# Designing a minibinder against a bacterial DUF1330 domain-containing protein

The binder covers a largely helical surface of this bacterial DUF1330 domain-containing protein, where charged side chains lie among prolines and aromatic rings, flanked by loops.

Target: MAHIDPEREAWEAFKSLPRDQPIHMLNLIRLKPKAEYPEGHPDHGKDLTGLDAYRAYGRTTAPIFKRLGGRQVWAGKPQVMVTGPQSEAWDLAFIAEYPNADAFIAMVRDPEYRELVQHRTAGVADSRLLRLSPLEPGEGFGE

Starting binder: SLDERLFAEADKIVSSSDDEALKLIARRFKERMRNSKLTPEEKRAVFRFFVRQVKQSRRWYELFQ

The two are predicted to dock like this:
């Protein structure tokens, strides 16, 4: 089962957590081999990869992301799932920091973002999006 | 004309909405129709896409309430 967009219960839980402190959003992305734009979209019928579409999403939404105080604070190149389902593979991994949850909420509600997110939909086969509270490395594991 | 008919339909679909995202979608649909050399069939495809965009944008709005 593919996970592209948030579920209603998860979104309600997200909103119920503290909204006035920094958050990290951990992303794992699996890309489609070929981008799937609907008929009528300007990019429909172009020979684009899922990565091309995801890059278009990142490029076009970056002004909104940056205006709201977002920044990428970690990125890694996925290589192998050492533990986990062997059929599971990820293409991109990164963490975005937002100054607070309201910034993330404002981004996904932005009128331009609501249109630009079609690039992400065209390129993403599966994803995970996990909200984290930032910690200093080495804390929180022995308590 | 085809353009006039499709513009009228687009206005009906979004006319009751205060949603800025839907207004943007309709504006860009009309701009595409006016500023490109499309066949009638391509125009209908652009209109069908407009309808899907409105539906998807409304669903997105509901998800993030």
């Amino acid at each position: 089962m593919a996970h592209i967009d948030p579920e209603r219960e998860a979104w309600e839980a997200f909103k119920s957590l503290p909204r006035d402190q920094p958050i990290h959003m951990l992303n794992l992305i699996r890309l489609k081999p070929k981008a799937e734009y609907p008929e009528g979209h300007p990019d429909h019928g172009k020979d684009l990869t899922g990565l091309d579409a995801y890059r278009a999403y990142g490029r076009t939404t970056a002004p909104i992301f940056k205006r709201l105080g977002g920044r990428q604070v970690w990125a890694g190149k996925p290589q192998v799932m050492v533990t986990g389902p062997q059929s599971e593979a990820w293409d991109l991994a990164f963490i975005a920091e937002y100054p607070n949850a309201d910034a993330f909420i404002a981004m996904v509600r932005d009128p331009e973002y609501r249109e630009l997110v079609q690039h992400r939909t065209a390129g993403v086969a599966d994803s995970r999006l996990l909200r984290l509270s930032p910690l200093e490395p080495g804390e929180g594991f022995g308590e | 004309s085809l353009d006039e008919r499709l513009f009228a339909e687009a206005d009906k679909i979004v006319s009751s909405s205060d949603d800025e995202a839907l207004k943007l979608i309709a504006r860009r649909f009309k701009e595409r129709m006016r500023n490109s050399k499309l066949t009638p069939e391509e125009k209908r495809a652009v209109f069908r896409f407009f309808v899907r965009q409105v539906k998807q944008s409304r669903r997105w709005y509901e998800l993030f309430q």

All structures and binding outcomes here are computer predictions, not measurements. Each step makes swaps in the template, the best binder so far, and is compared with it.

## Step 1: D19Y+A21F+A45T+F64Y

Problem: Binder loop residue D19 forms a salt bridge with target R114. On the binder's helices, A21 meets target P111 and R114, A45 meets E39, and F64 rests against P6, W11 and V108. How do these swaps fare?

Solution: Predicted binding is reduced, so the template stays. Y64 keeps the old contacts and F21 adds target E115, but Y19 loses the salt bridge, a plausible cost.

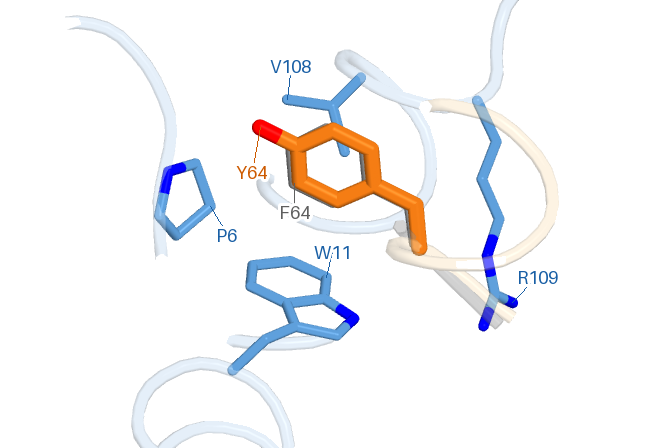
F64Y beside target P6, W11, V108 and R109, with the old side chain gray, the new one orange and target residues blue. In every panel, a dashed line is a polar contact in that particular model; some don't hold up in repeat predictions, and the text doesn't count them.

## Step 2: L24M+R28Y+F49W+E62K

Problem: In binder helix 2, L24 touches target P111 and R28 pairs with E112 and E115. In helix 3, F49 lies against target P38, G40, H41 and Q118, while E62 grazes R8. What happens?

Solution: The variant scores below the template and is dropped. Y28 cannot form salt bridges, and W49 retains only target G40 and H41; either loss could matter.

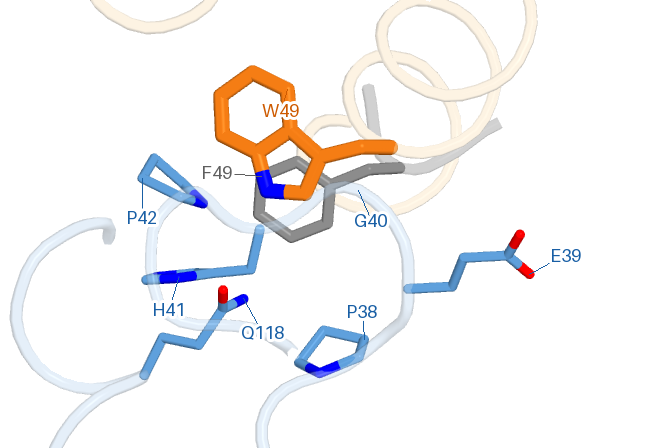
F49W with target P38 to P42 and Q118.

## Step 3: F49Y

Problem: Binder F49 covers the target's P38–H41 loop and Q118. What does adding a hydroxyl do?

Solution: It is predicted to be beneficial, and Y49 enters the template. The ring keeps target P38, G40 and H41 but leaves Q118. A polar tip may suit this loop, though no new hydrogen bond from Y49 explains the gain.

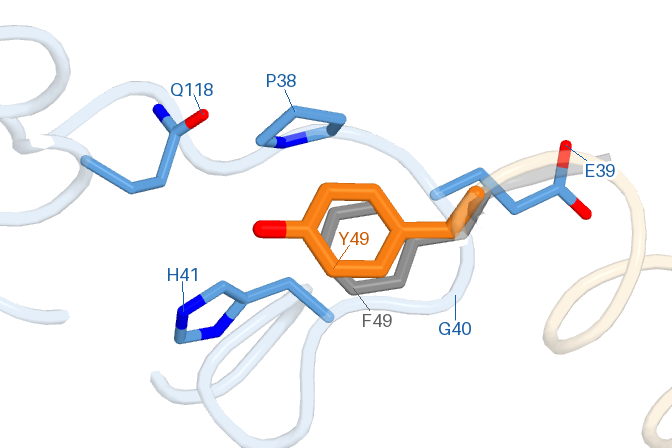
F49Y with target P38 to H41 and Q118.

## Step 4: Q65S

Problem: The binder's last residue, Q65, hydrogen-bonds to target K15 through backbone. Does a shorter side chain matter?

Solution: The swap is predicted to be deleterious and is set aside. S65 keeps that bond, so the contacts leave the decline unexplained.

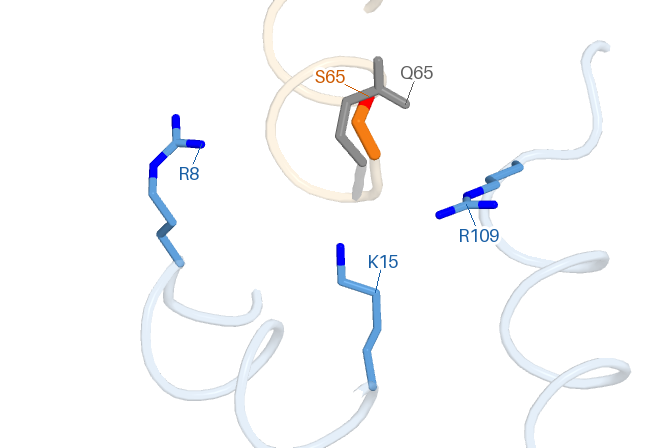
Q65S with target R8, K15 and R109.

## Step 5: E20K+S57A+Y61L

Problem: Binder E20, in helix 2, touches target P111. In helix 3, S57 hydrogen-bonds to target R114 and Y61 leans on it. What follows?

Solution: Predicted binding is sharply reduced, and the template stands. K20 still meets P111, but A57 and L61 only graze R114. Loosening both contacts at once may be responsible.

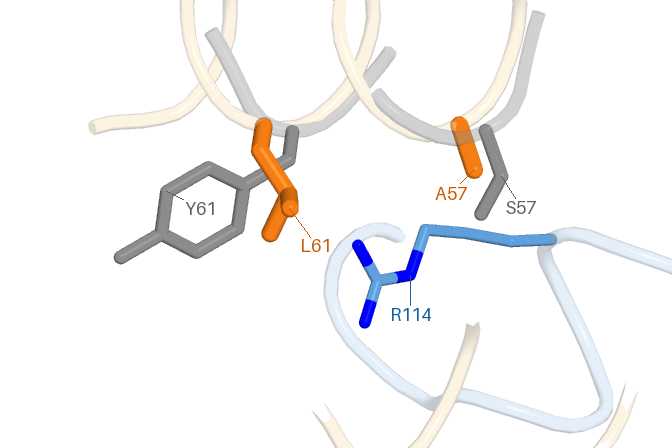
S57A and Y61L around target R114.

## Step 6: D19I+E20A+F64L

Problem: Binder D19 pairs with target R114, E20 touches P111, and F64 sits against P6, W11 and V108. How do aliphatic replacements compare?

Solution: They are predicted to bind far worse and are discarded. I19 and A20 make no lasting contact, while L64 loses target P6 and the backbone bond to W11. The missing charge and ring may both contribute.

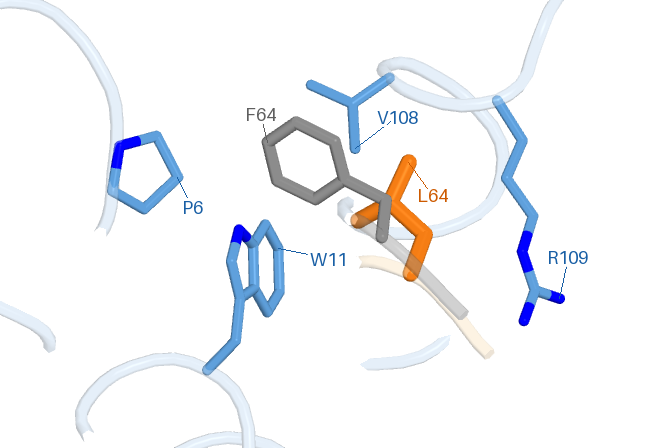
F64L with target P6, W11, V108 and R109.

## Step 7: L24I+R28K+Y61L+F64Y

Problem: Binder L24 now touches target E112, R28 pairs with E112 and E115, Y61 leans on R114, and F64 meets P6, W11 and V108. What is the combined effect?

Solution: The set is predicted to stabilize the complex and becomes the template. I24 spans target P111 and E112, K28 keeps the E115 salt bridge, L61 reaches R109 and R114, and Y64 preserves the ring contacts. Broader packing may help. Y61L and F64Y both appeared in losing sets, so context seems to matter.

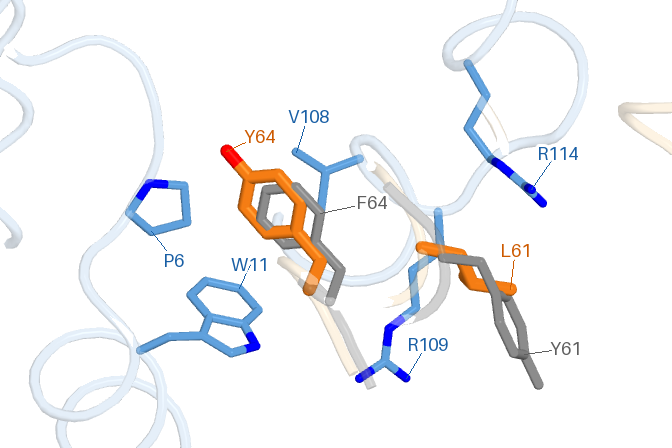
F64Y and Y61L with target P6, W11, V108, R109 and R114.

## Step 8: V46T+Q53H+Q65S

Problem: In binder helix 3, V46 skims target G40 and Q53 skims E115. Terminal Q65 now makes backbone bonds to target W11 and K15. How does this trio rank?

Solution: It scores above the template, and all three swaps carry forward. H53 settles against target E115 and Q118, S65 adds a backbone bond to R8, and T46 remains marginal. Since Q65S alone was unfavorable, the new histidine packing is a plausible but unproven cause.

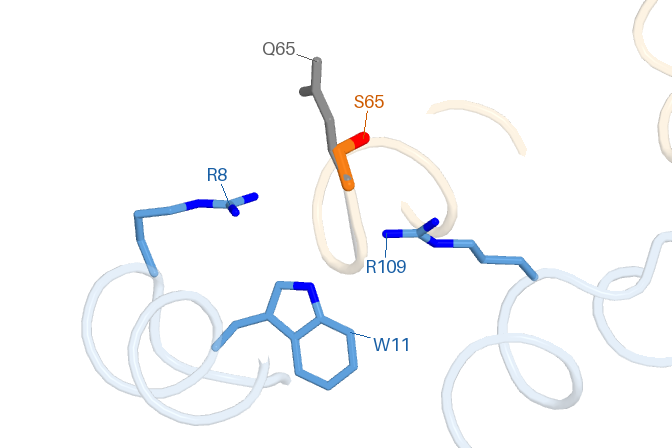
Q65S with target R8, W11 and R109.

## Step 9: Y49W+L61Q+E62Q+Y64F

Problem: Along binder helix 3, Y49 covers the target's P38–H41 loop, L61 touches R109 and R114, E62 makes a backbone bond to R8, and Y64 meets P6, W11 and V108. What results?

Solution: The set is predicted to be strongly deleterious and is rejected. W49 gains target P42 and a hydrogen bond to Q118, yet Q61 loses R109 and binder W60 loses V108. Thinner packing there may outweigh the gains.

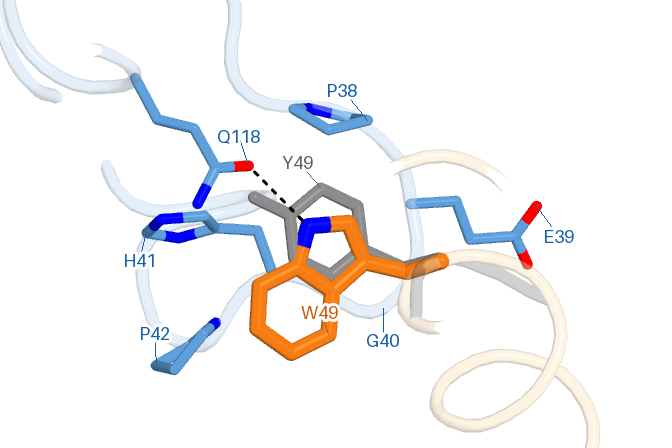
Y49W with target P38 to P42 and Q118.

## Step 10: D19Y+A21L+R48G+L63V

Problem: Binder D19 pairs with target R114, and A21 touches P111 and R114. In helix 3, R48 grazes target E39, while L63 contacts D5, P6 and R8. How does the complex respond?

Solution: Predicted binding falls steeply, leaving the template in place. Y19 again loses the salt bridge, and V63 only brushes target R8 and W11. Glycine and beta-branched valine may also weaken the helix.

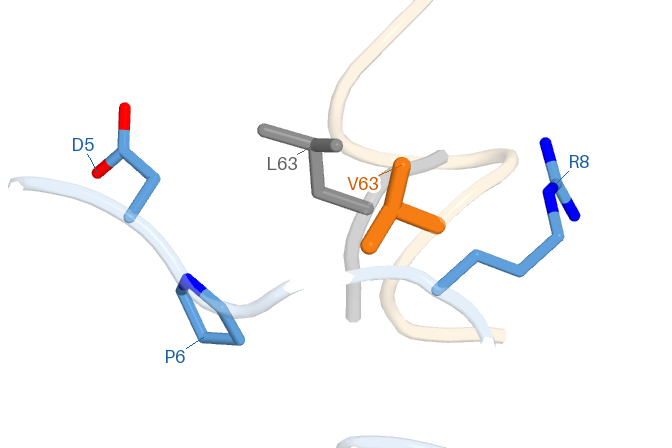
L63V with target D5, P6 and R8.

## Step 11: E20F+I24N+E62K

Problem: Binder E20 touches target P111, I24 now spans P111, E112 and E115, and E62 makes a backbone bond to R8. What do these swaps bring?

Solution: The variant scores far below the template and is dropped. F20 and K62 keep their contacts, but N24 trades its packing for a hydrogen bond to target E115, probably a poor exchange. K62 also puts positive charge near target R8.

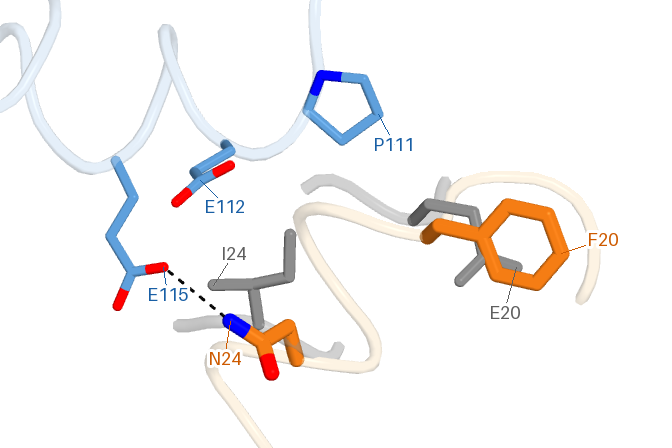
I24N and E20F with target P111, E112 and E115.

## Step 12: A21V+Y49L+L61A

Problem: Binder A21 touches target P111 and R114, Y49 covers P38, G40 and H41, and L61 meets R109 and R114. Does resizing them help?

Solution: The change is predicted to destabilize the complex greatly and is not kept. V21 holds its contacts, but L49 shifts to target E39 and G40, and A61 scarcely reaches R114. Both smaller residues likely cover too little surface.

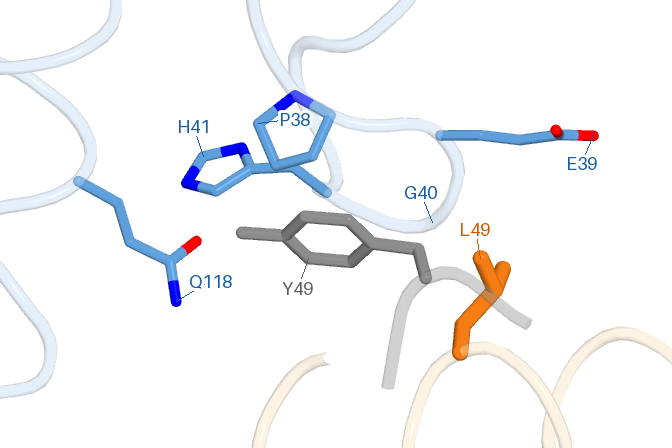
Y49L with target P38 to H41 and Q118.

## Step 13: A45S+S57A+E62L+Y64I

Problem: Binder A45 touches target E39, S57 hydrogen-bonds to R114, E62 bonds through backbone to R8, and Y64 meets P6, W11 and V108. What is expected?

Solution: This design is predicted to bind much worse, so the template remains. S45 gains a hydrogen bond to target E39, but A57 keeps only its backbone bond, L62 disengages and I64 loses P6. As in step 6, removing the ring at 64 may hurt.

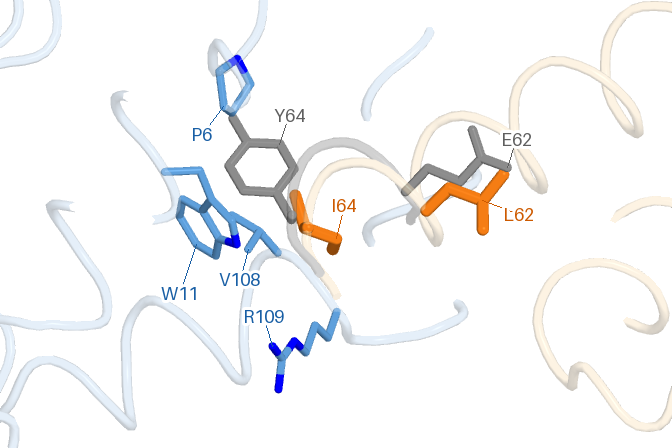
Y64I and E62L with target P6, W11, V108 and R109.

## Step 14: Y49F+W60R+Y64F

Problem: Binder W60, in helix 3, lies against target V108, Y113, R114 and V117 and hydrogen-bonds to the V108 backbone. Y49 covers the target's P38–H41 loop, and Y64 meets P6, W11 and V108. How does the variant compare?

Solution: Predicted binding is reduced, and the swaps are discarded. Both phenylalanines keep the ring contacts. R60 gains a salt bridge to target D5 but retains only V117 of its former partners, probably a poor substitute for the broad indole. Y49F also undoes an earlier gain.

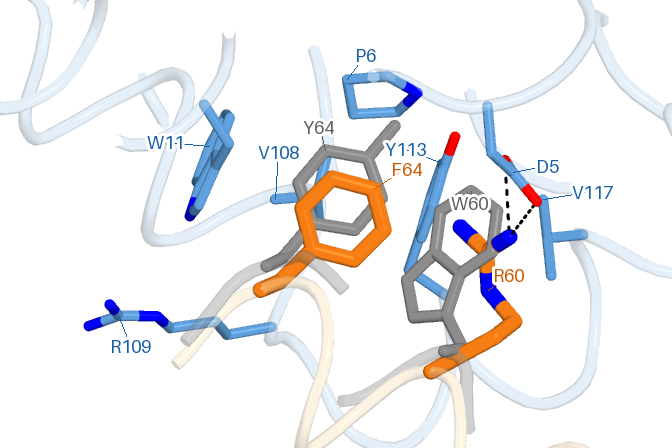
Y64F and W60R with target D5, P6, W11, V108, R109, Y113 and V117.

## Step 15: I25Y

Problem: Binder I25, in helix 2, rests on target E115. What does a larger, aromatic residue do here?

Solution: It is predicted to be deleterious, so I25 stays. Y25 moves to target P111 and hydrogen-bonds to its backbone, while binder E20, A21 and I24 each lose a contact. The ring may crowd its neighbors.

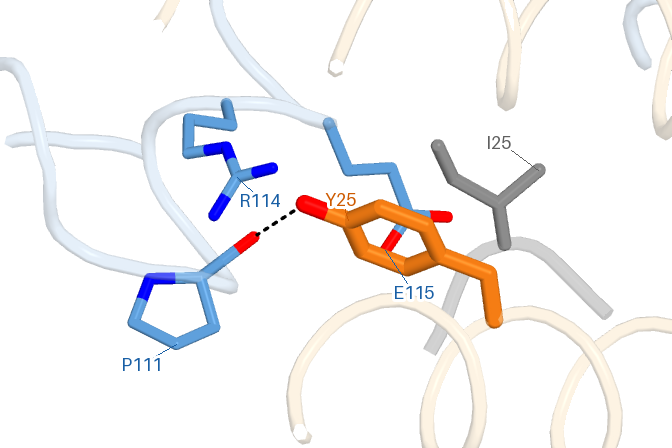
I25Y with target P111, R114 and E115.

## Step 16: R52N+S57A+L63A

Problem: In binder helix 3, R52 touches target P38, S57 hydrogen-bonds to R114, and L63 contacts D5, P6 and R8. What does trimming them do?

Solution: The set is predicted to be roughly neutral, and the template is retained. N52 disengages, A57 keeps its backbone bond, and A63 still contacts target P6 and R8. These side chains seem dispensable here, so S57A alone probably does not explain the earlier large losses.

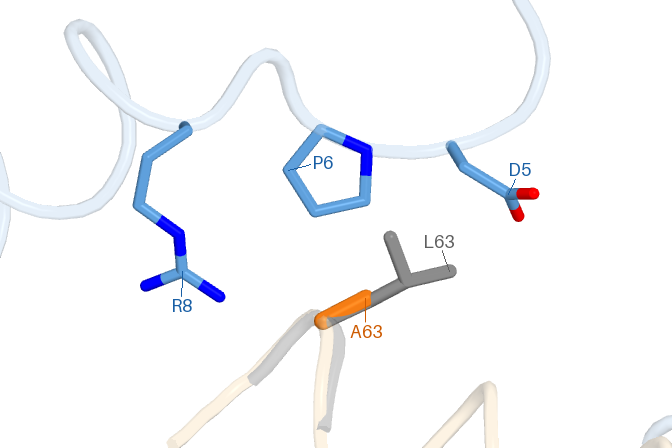
L63A with target D5, P6 and R8.

## The resulting design

The best design, from step 8, carries L24I+R28K+V46T+F49Y+Q53H+Y61L+F64Y+Q65S. It is predicted to bind far better than the start, with a confidently modelled interface.

Final binder: SLDERLFAEADKIVSSSDDEALKIIARKFKERMRNSKLTPEEKRATFRYFVRHVKQSRRWLELYS

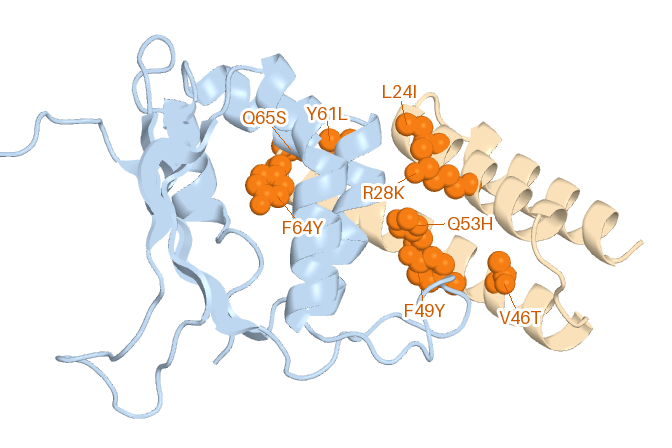
The final complex, with the target pale blue, the binder pale orange and side chains that differ from the start as orange spheres.

## What this target wants

The predictions favor three aromatic anchors on the binder: Y49 on the target's P38–H41 loop, W60 against V108, Y113, R114 and V117, and a ring at 64, tyrosine in the best design, against P6, W11 and V108. Only Y49 is supported by a single swap; the others are inferred from combinations.

Around target R114, they favor an acidic binder residue at 19, a small one at 21 and leucine at 61. Along target P111–Q118, they favor isoleucines at binder 24 and 25, a positive charge at 28 and histidine at 53. Binder positions 52, 57 and 63 appear to tolerate some trimming.

The predictions argue against tyrosine at binder 25 and, less directly, against losing D19, placing tryptophan or leucine at 49, removing the ring at 60 or 64, or trading broad packing for an isolated polar bond.